A minibinder against a glyoxalase-related protein from Saccharospirillum

A histidine, able both to pack with its flat ring and to form hydrogen bonds, was the most distinctive residue of this site on the glyoxalase-related protein domain-containing protein from Saccharospirillum. It shared a largely helical surface with nonpolar leucines and positively charged arginines.

Target sequence: MSGPIPDIAGLKAQARRLRERLARSGSDPGHAAVLELIARHHGYRDWNTLRAVVGKRTDAPVATGERVRGTYLSHPFEGVVVTVQAVSLGWFRIRLKLDQAVDVVASEHFSGWRKQVTAVVDSNGVTAEATSDGEPHLRLESG

Starting binder, 63 residues: SVFSQFSKKQLIEIMKILFEEEGDPDALAIVSAYESGDYELARRLQKEHGFEGIDFIDFIEAQ

Predicted complex (target, then binder):
Amino acid sequence: MSGPIPDIAGLKAQARRLRERLARSGSDPGHAAVLELIARHHGYRDWNTLRAVVGKRTDAPVATGERVRGTYLSHPFEGVVVTVQAVSLGWFRIRLKLDQAVDVVASEHFSGWRKQVTAVVDSNGVTAEATSDGEPHLRLESG
Amino acid sequence: SVFSQFSKKQLIEIMKILFEEEGDPDALAIVSAYESGDYELARRLQKEHGFEGIDFIDFIEAQ
Repeated sequence: MSGPIPDIAGLKAQARRLRERLARSGSDPGHAAVLELIARHHGYRDWNTLRAVVGKRTDAPVATGERVRGTYLSHPFEGVVVTVQAVSLGWFRIRLKLDQAVDVVASEHFSGWRKQVTAVVDSNGVTAEATSDGEPHLRLESG
Repeated sequence: SVFSQFSKKQLIEIMKILFEEEGDPDALAIVSAYESGDYELARRLQKEHGFEGIDFIDFIEAQ
């Protein structure tokens, strides 16, 4: 139903925010009860089950070694994922080795060919940065 | 059941808070229907948007 489930730190922060908002309306449920509600909200039977699942997953849109397709600065590419590193909740620094270099310099007189690309993407494989016409700097194709 | 500690109004408020953070307009429309007491609309919207079988909603309707 909703987007990707937060990691454990994100889930605990969600619980804290929920408690703070409920306190403003006169409710003070215990922290454990709120974690159980959050587990049920995410479709899990209890908090221990959700915590175990989340503690062992990656939310990354891709895995190291995976072949991928997409666009980078409006150039289509194919390549391989070299590294994936979570850098914040829901955001991943990825490095890609492209099959074919992409010219990232928009100049008739100069070229800036790149065969490795580093970007920070969300769980859908899309950068927050975009060109002036609204196209994300990098977008991975869904497999 | 963790839900039994909470009134219907509290569960609706909890749903609202969680769905507002997620920014899901279909889910917020369902919460809004429950808040207004239009339970028939709420059930119809649940079916239309694929929210059937959500534990919060099932528990609210059982009370």

That histidine, target H41, met binder L18, F19, E22 and F56. Binder V2, F3 and F6, in the N-terminal loop, gathered with I14 and F56 around target L37, while binder I14 and I17 covered target L18 and L22. Binder E20, E21 and D55 formed salt bridges with target R21, R17 and R40, respectively.

All structures and all gains or losses in binding were computed, and none was checked by experiment. Each variant was made by editing the running best binder, initially the starting design, and was compared with it.

Variant 1. F6Y was disfavored by the calculation. In the binder's N-terminal loop, F6 had rested against target P29 and L37, and with tyrosine there the complex could not be modelled reliably. The added hydroxyl may have been poorly accommodated between these nonpolar side chains.

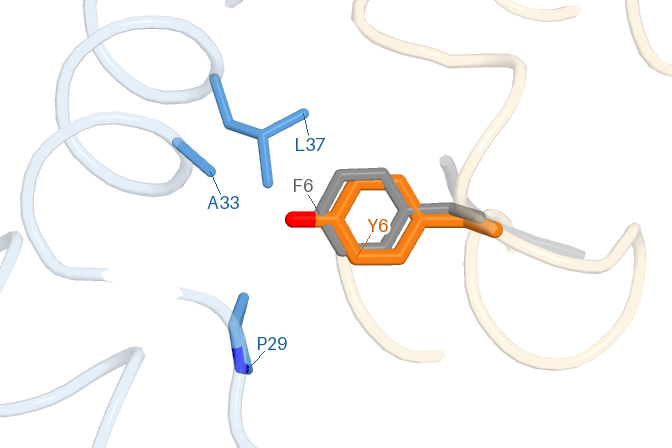
F6Y beside target P29, A33 and L37, with the old side chain in gray, the new one in orange and target residues in blue. Each close-up shows one of several predicted models, with close polar atoms joined by dashes; the text follows the consensus of the predictions, so the two can differ.

Variant 2. F6K was predicted to be severely damaging, and no dependable binding geometry emerged. Lysine replaced the ring that had met target P29 and L37 with a flexible, charged chain. Together with the tyrosine result, this suggested that the patch suited polar groups poorly.

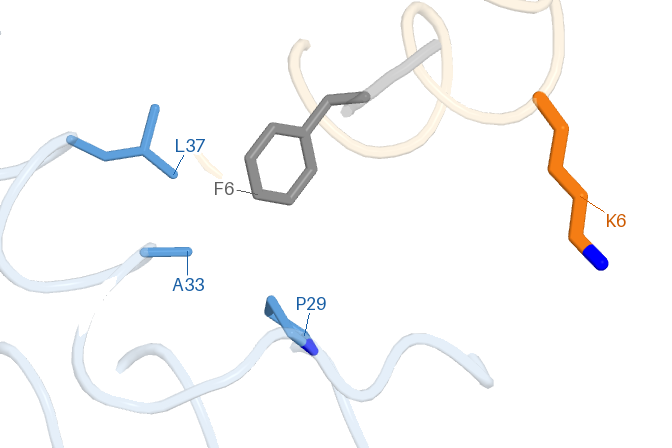
F6K near target P29, A33 and L37, with the variant laid onto the earlier design's pose.

Variant 3. E21K with D24N was far inferior by the score. Binder E21, in helix 1, had paired with target R17, whereas the loop residue D24 had no regular partner. The variant could not be placed with confidence. Repulsion between lysine and arginine was a plausible cause, although the edits were not separated.

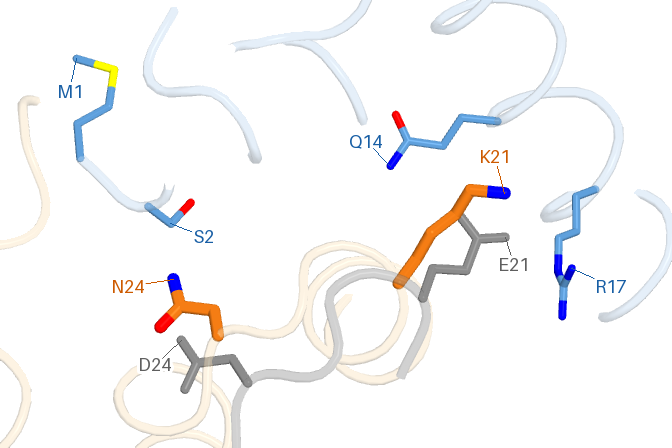
E21K and D24N with target M1, S2, Q14 and R17.

Variant 4. E21D was predicted to bind more tightly and became the running best. Aspartate kept the salt bridge to target R17 with a side chain one methylene shorter. The contacts alone did not explain the gain, but a shorter chain may have given up less freedom in forming the same pair.

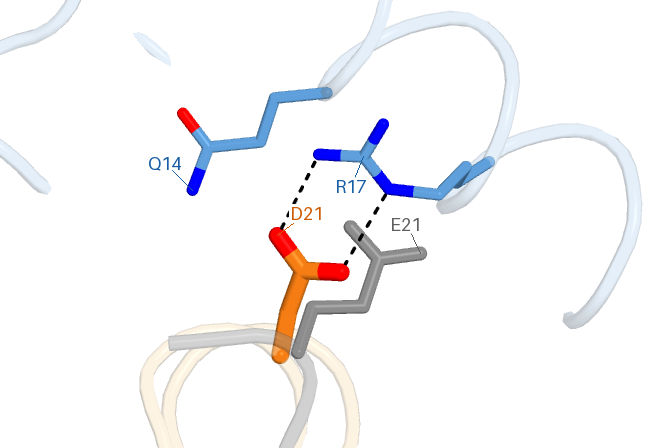
E21D with target Q14 and R17, the old binder laid onto the new pose.

Variant 5. The calculation disfavored Q5F combined with F6L. The binder's new F5 lay against target P29 and A33, which glutamine had only grazed, but L6 kept target L37 and lost P29. Binder F3 and F59 gained packing on target E36 and R40, respectively, while binder V2 left target L37 and binder D55 lost its salt bridge to target R40. The new packing apparently did not repay these losses.

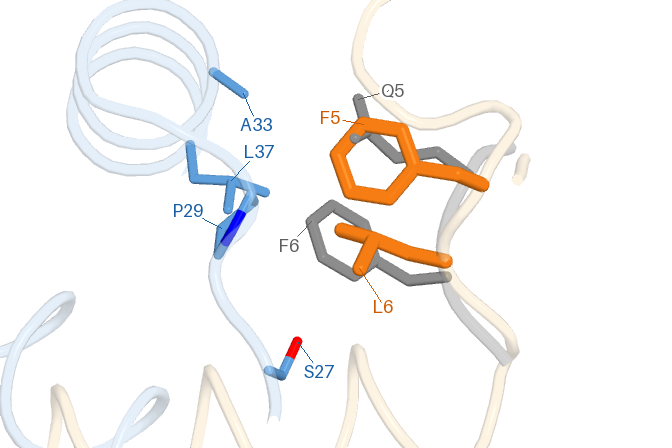
F6L and Q5F with target S27, P29, A33 and L37.

Variant 6. F6I with D26P was predicted to bind much more weakly, and the binder's placement became uncertain. Branched isoleucine may have fitted target P29 and L37 less well than the flat ring had. Binder D26 had made no consistent contact, but proline there could have disturbed helix 2, so either edit might have been responsible.

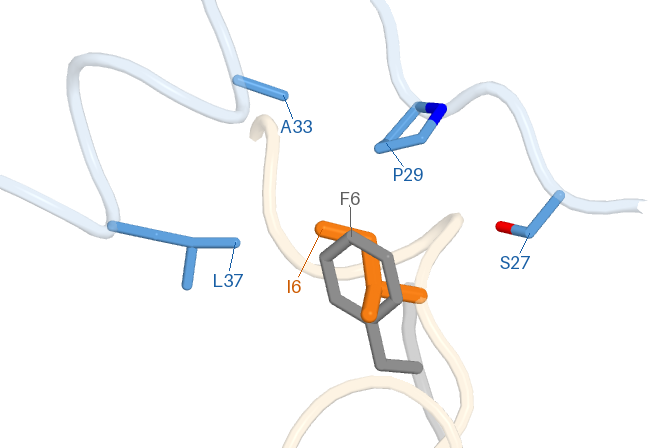
F6I with target S27, P29, A33 and L37.

Variant 7. S4E with E13F was favored by the calculation, and both edits were carried forward. In helix 1, binder E13 had scarcely reached target L22, whereas F13 packed against both L22 and S25, although binder I17 lost its hold on that leucine. Loop position 4 had no steady partner before or after. Covering the leucine with a ring was the likelier source of the gain, but it was not tested alone.

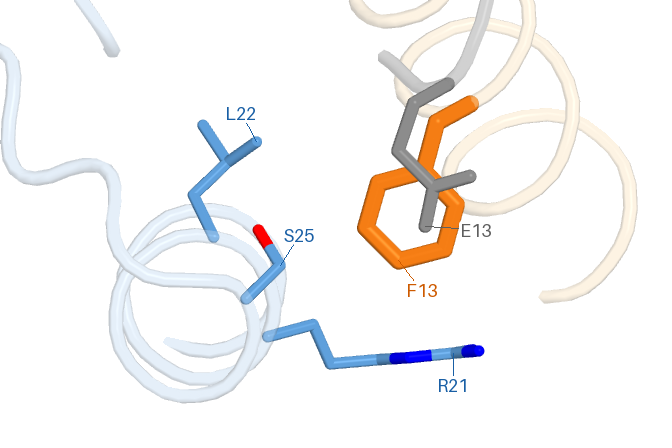
E13F with target R21, L22 and S25.

Variant 8. F13L together with D21E was inferior by the score. The smaller L13 retained target L22 but no longer reached S25. Binder E21 kept the bridge to target R17 and added a hydrogen bond to Q14, and binder Q10 gained one to target S27. Extra hydrogen bonds thus did not ensure a better prediction, and the cost could not be assigned to one edit.

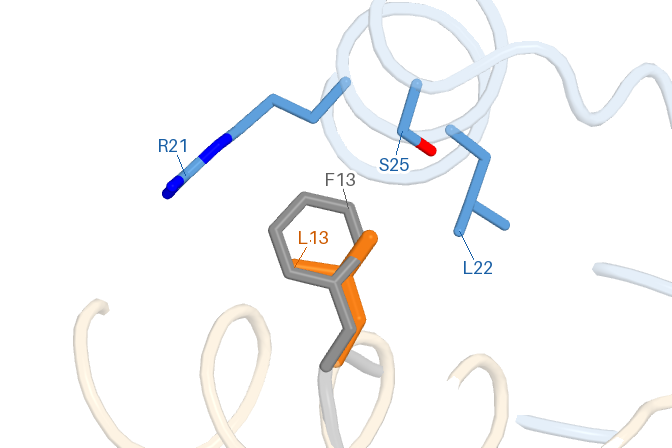
F13L with target R21, L22 and S25.

Variant 9. F19Y with Q46A was predicted to be advantageous, and the pair entered the running best. Binder Y19, in helix 1, lay against target H41 as phenylalanine had, while position 46 in helix 3 had no lasting contact in either form. A more polar ring might have suited the histidine, or alanine might have steadied its helix; the contacts did not distinguish these possibilities.

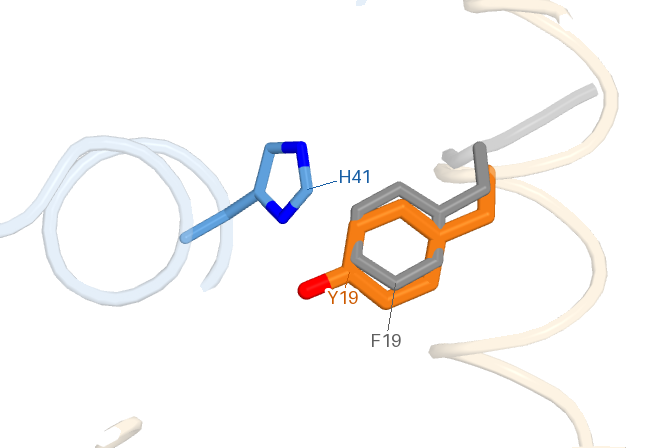
F19Y with target H41.

Variant 10. H49Y was strongly disfavored by the calculation. Binder H49, in helix 3, had no regular target partner, and Y49 formed a backbone-to-backbone hydrogen bond with target M1. Meanwhile, binder D55 and F56 lost their packing on target R40 and H41, respectively. The larger ring may have displaced helix 4, which carried both binder residues.

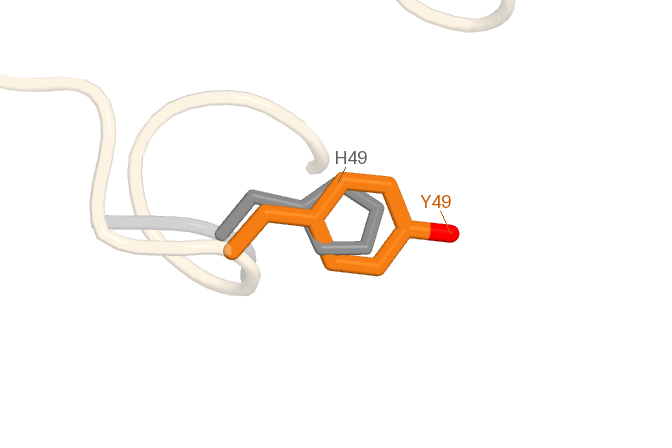
H49Y, with the old binder laid onto the new pose and no target residue close enough to draw.

Variant 11. I54E was predicted to be tolerated, with essentially no change, and the running best kept isoleucine. This binder loop position went from having no steady contact to just brushing target H41. It probably lay too far toward the edge of the interface for the new charge to matter.

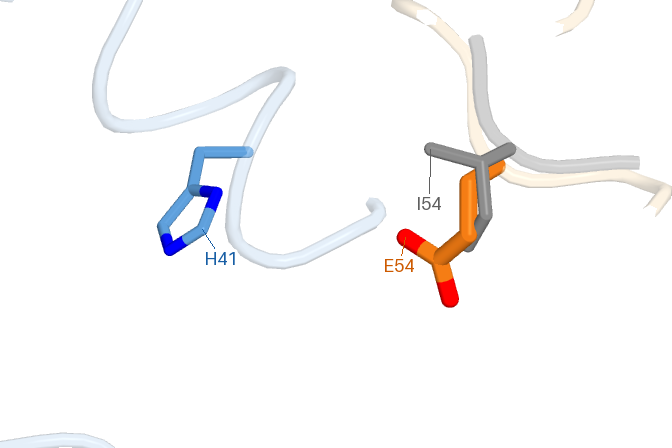
I54E with target H41.

Variant 12. P25E was superior by the score and was retained. Neither proline nor glutamate at this position in binder helix 2 engaged the target consistently, so the contacts offered no explanation. An effect on the helix, or distant attraction to the target's arginines, remained conjecture.

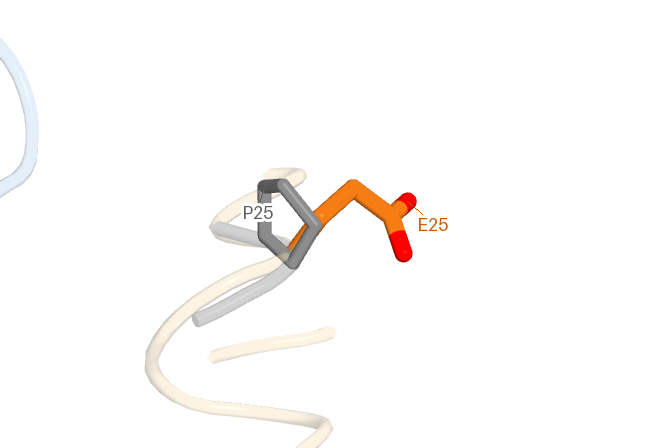
P25E, with no target residue near enough to be drawn.

Variant 13. Q5N with Y19L was predicted to be highly damaging. Binder N5 lost a marginal contact with target A33, while L19 still met target H41, now without a ring. Packing shifted elsewhere: binder F3, L18 and F59 gained contacts, but V2, I17 and D55 ceased to pack against target L37, L22 and R40, respectively. Removing the ring may have unsettled the interface, though N5 could also have contributed.

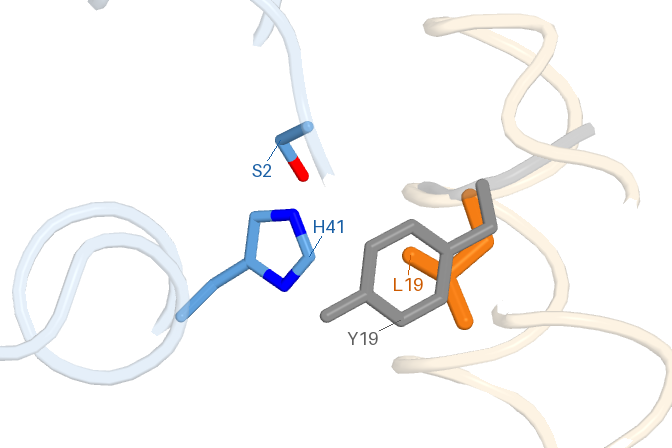
Y19L with target S2 and H41, the old binder laid onto the new pose.

Variant 14. With Y19M, the design was predicted to bind far more weakly. Methionine only skimmed target H41, where tyrosine had packed, and a new contact between binder F56 and target R40 did not compensate. A thin, flexible chain seemed a poor substitute for a broad aromatic face.

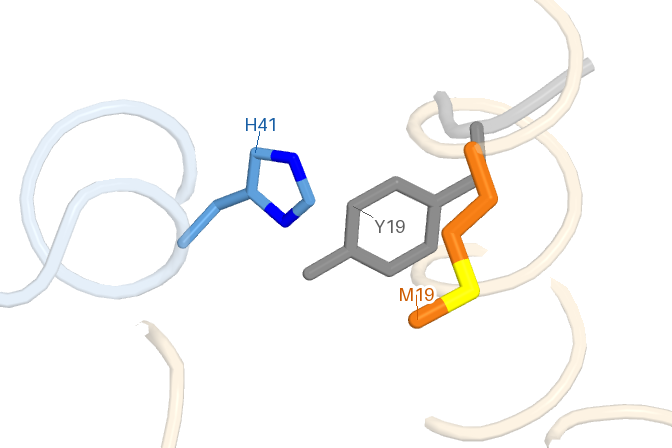
Y19M with target H41, the old binder laid onto the new pose.

Variant 15. Y19R was disfavored by the calculation. Arginine preserved the packing against target H41, but binder I17 lost contact with target L22. Its planar guanidinium group may have partly imitated a ring, which would account for a milder penalty than that of methionine.

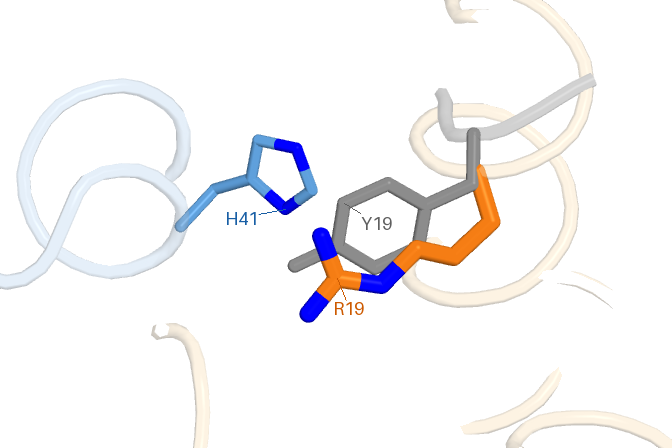
Y19R with target H41, the old binder laid onto the new pose.

Variant 16. D21E, this time alone, was far inferior by the score. Glutamate kept the bridge to target R17 and gained a hydrogen bond to target Q14, while binder E22 lost its own bond to that glutamine. Binder M15 reached target H41, but binder V2 and I17 parted from target L37 and L22, respectively. The longer acid appeared to compete with its neighbor and disturb the packing, and the outcome agreed with variant 4.

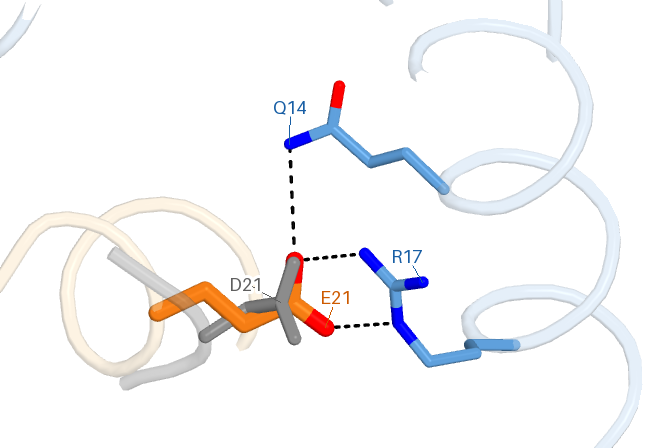
D21E with target Q14 and R17.

Variant 17. The calculation heavily disfavored F6Q with I14V. Binder Q6 held neither target P29 nor L37, and the shorter V14 in helix 1 kept target L18 and L37 but lost L22. The binder shifted, bringing its L18 onto target I38 and taking its V2 off target A33, E36 and L37. Both edits removed nonpolar surface, and either could have loosened the N-terminal loop.

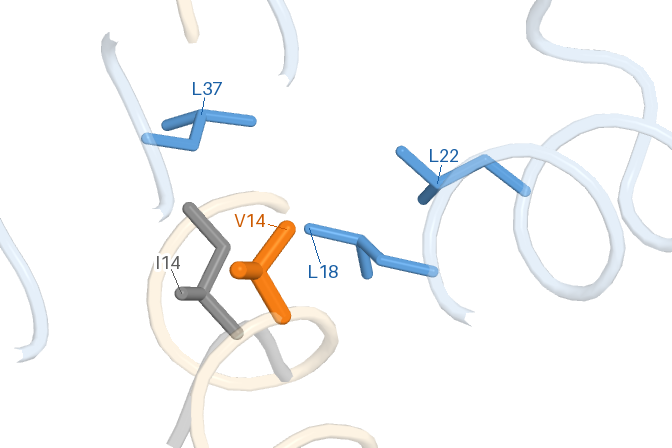
I14V with target L18, L22 and L37, the old binder laid onto the new pose.

Variant 18. F3E was predicted to be very damaging. The loop phenylalanine had spanned target L37 and R40; glutamate kept only R40, with which it formed a salt bridge. Binder D55 lost both its bridge and its packing to that arginine, and binder F56 left target L37, although binder D24 gained a hydrogen bond to the backbone of target S2. The edit seemed merely to exchange one ion pair for another while uncovering the leucine.

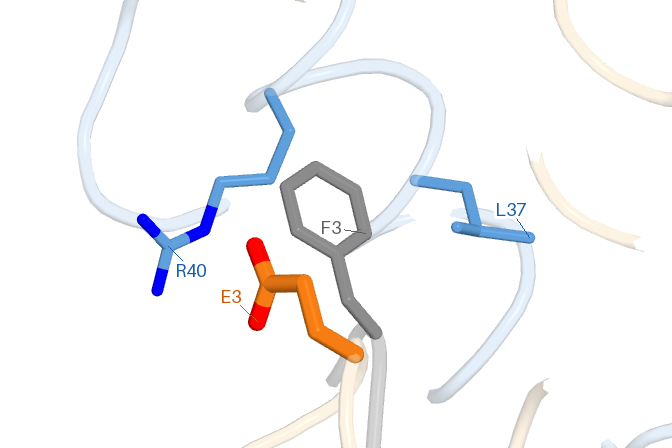
F3E with target L37 and R40.

Variant 19. S1Q with V2W was predicted to bind much more weakly. At the binder's N terminus, S1 had lightly touched target R40, and V2 had nestled against target A33, E36 and L37. Neither replacement made a steady contact. Tryptophan was probably too bulky for the valine's place, although its effect was not isolated.

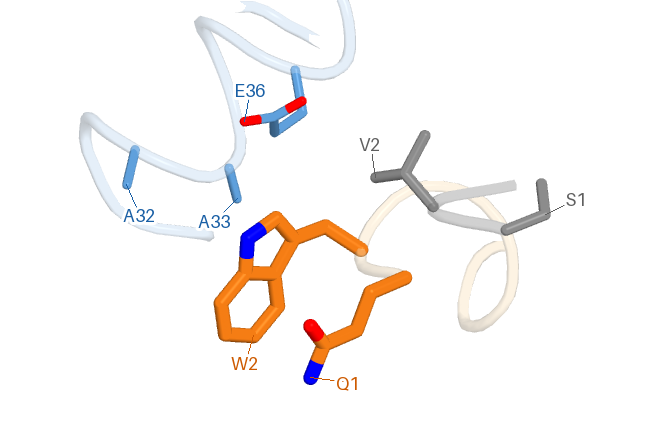
V2W and S1Q with target A32, A33 and E36, the old binder laid onto the new pose.

The best design overall was variant 12, which carried S4E, E13F, F19Y, E21D, P25E and Q46A. It was far superior to the start by the score, and its interface was modelled with confidence.

Final binder: SVFEQFSKKQLIFIMKILYEDEGDEDALAIVSAYESGDYELARRLAKEHGFEGIDFIDFIEAQ

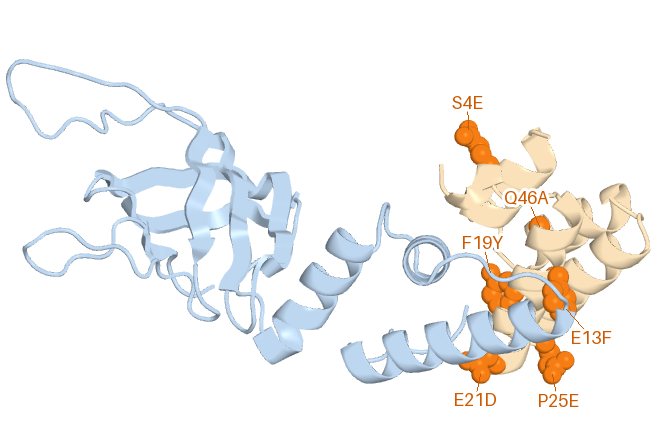
The whole final complex, with the target in pale blue, the binder in pale orange and side chains that differ from the start as orange spheres.

Against this target, the predictions favored close nonpolar cover for the leucines. Binder V2, F3, F6, I14 and F56 surrounded target L37, and binder F13, I14 and I17 covered target L22. Phenylalanine was preferred at binder positions 3 and 6, while the support for a compact valine at 2, a ring at 13 and isoleucine at 14 came only from paired edits. Target H41, also met by binder L18, E22 and F56, was best served by an aromatic side chain at binder position 19. Acids at binder positions 20, 21 and 55 matched target R21, R17 and R40, with the shorter aspartate favored at 21.

The predictions argued against polar replacements for the binder's loop phenylalanines, a nonaromatic chain at position 19, tyrosine at 49 and, less certainly, a positive charge facing target R17. They also disfavored new hydrogen bonds or salt bridges that came at the expense of established packing.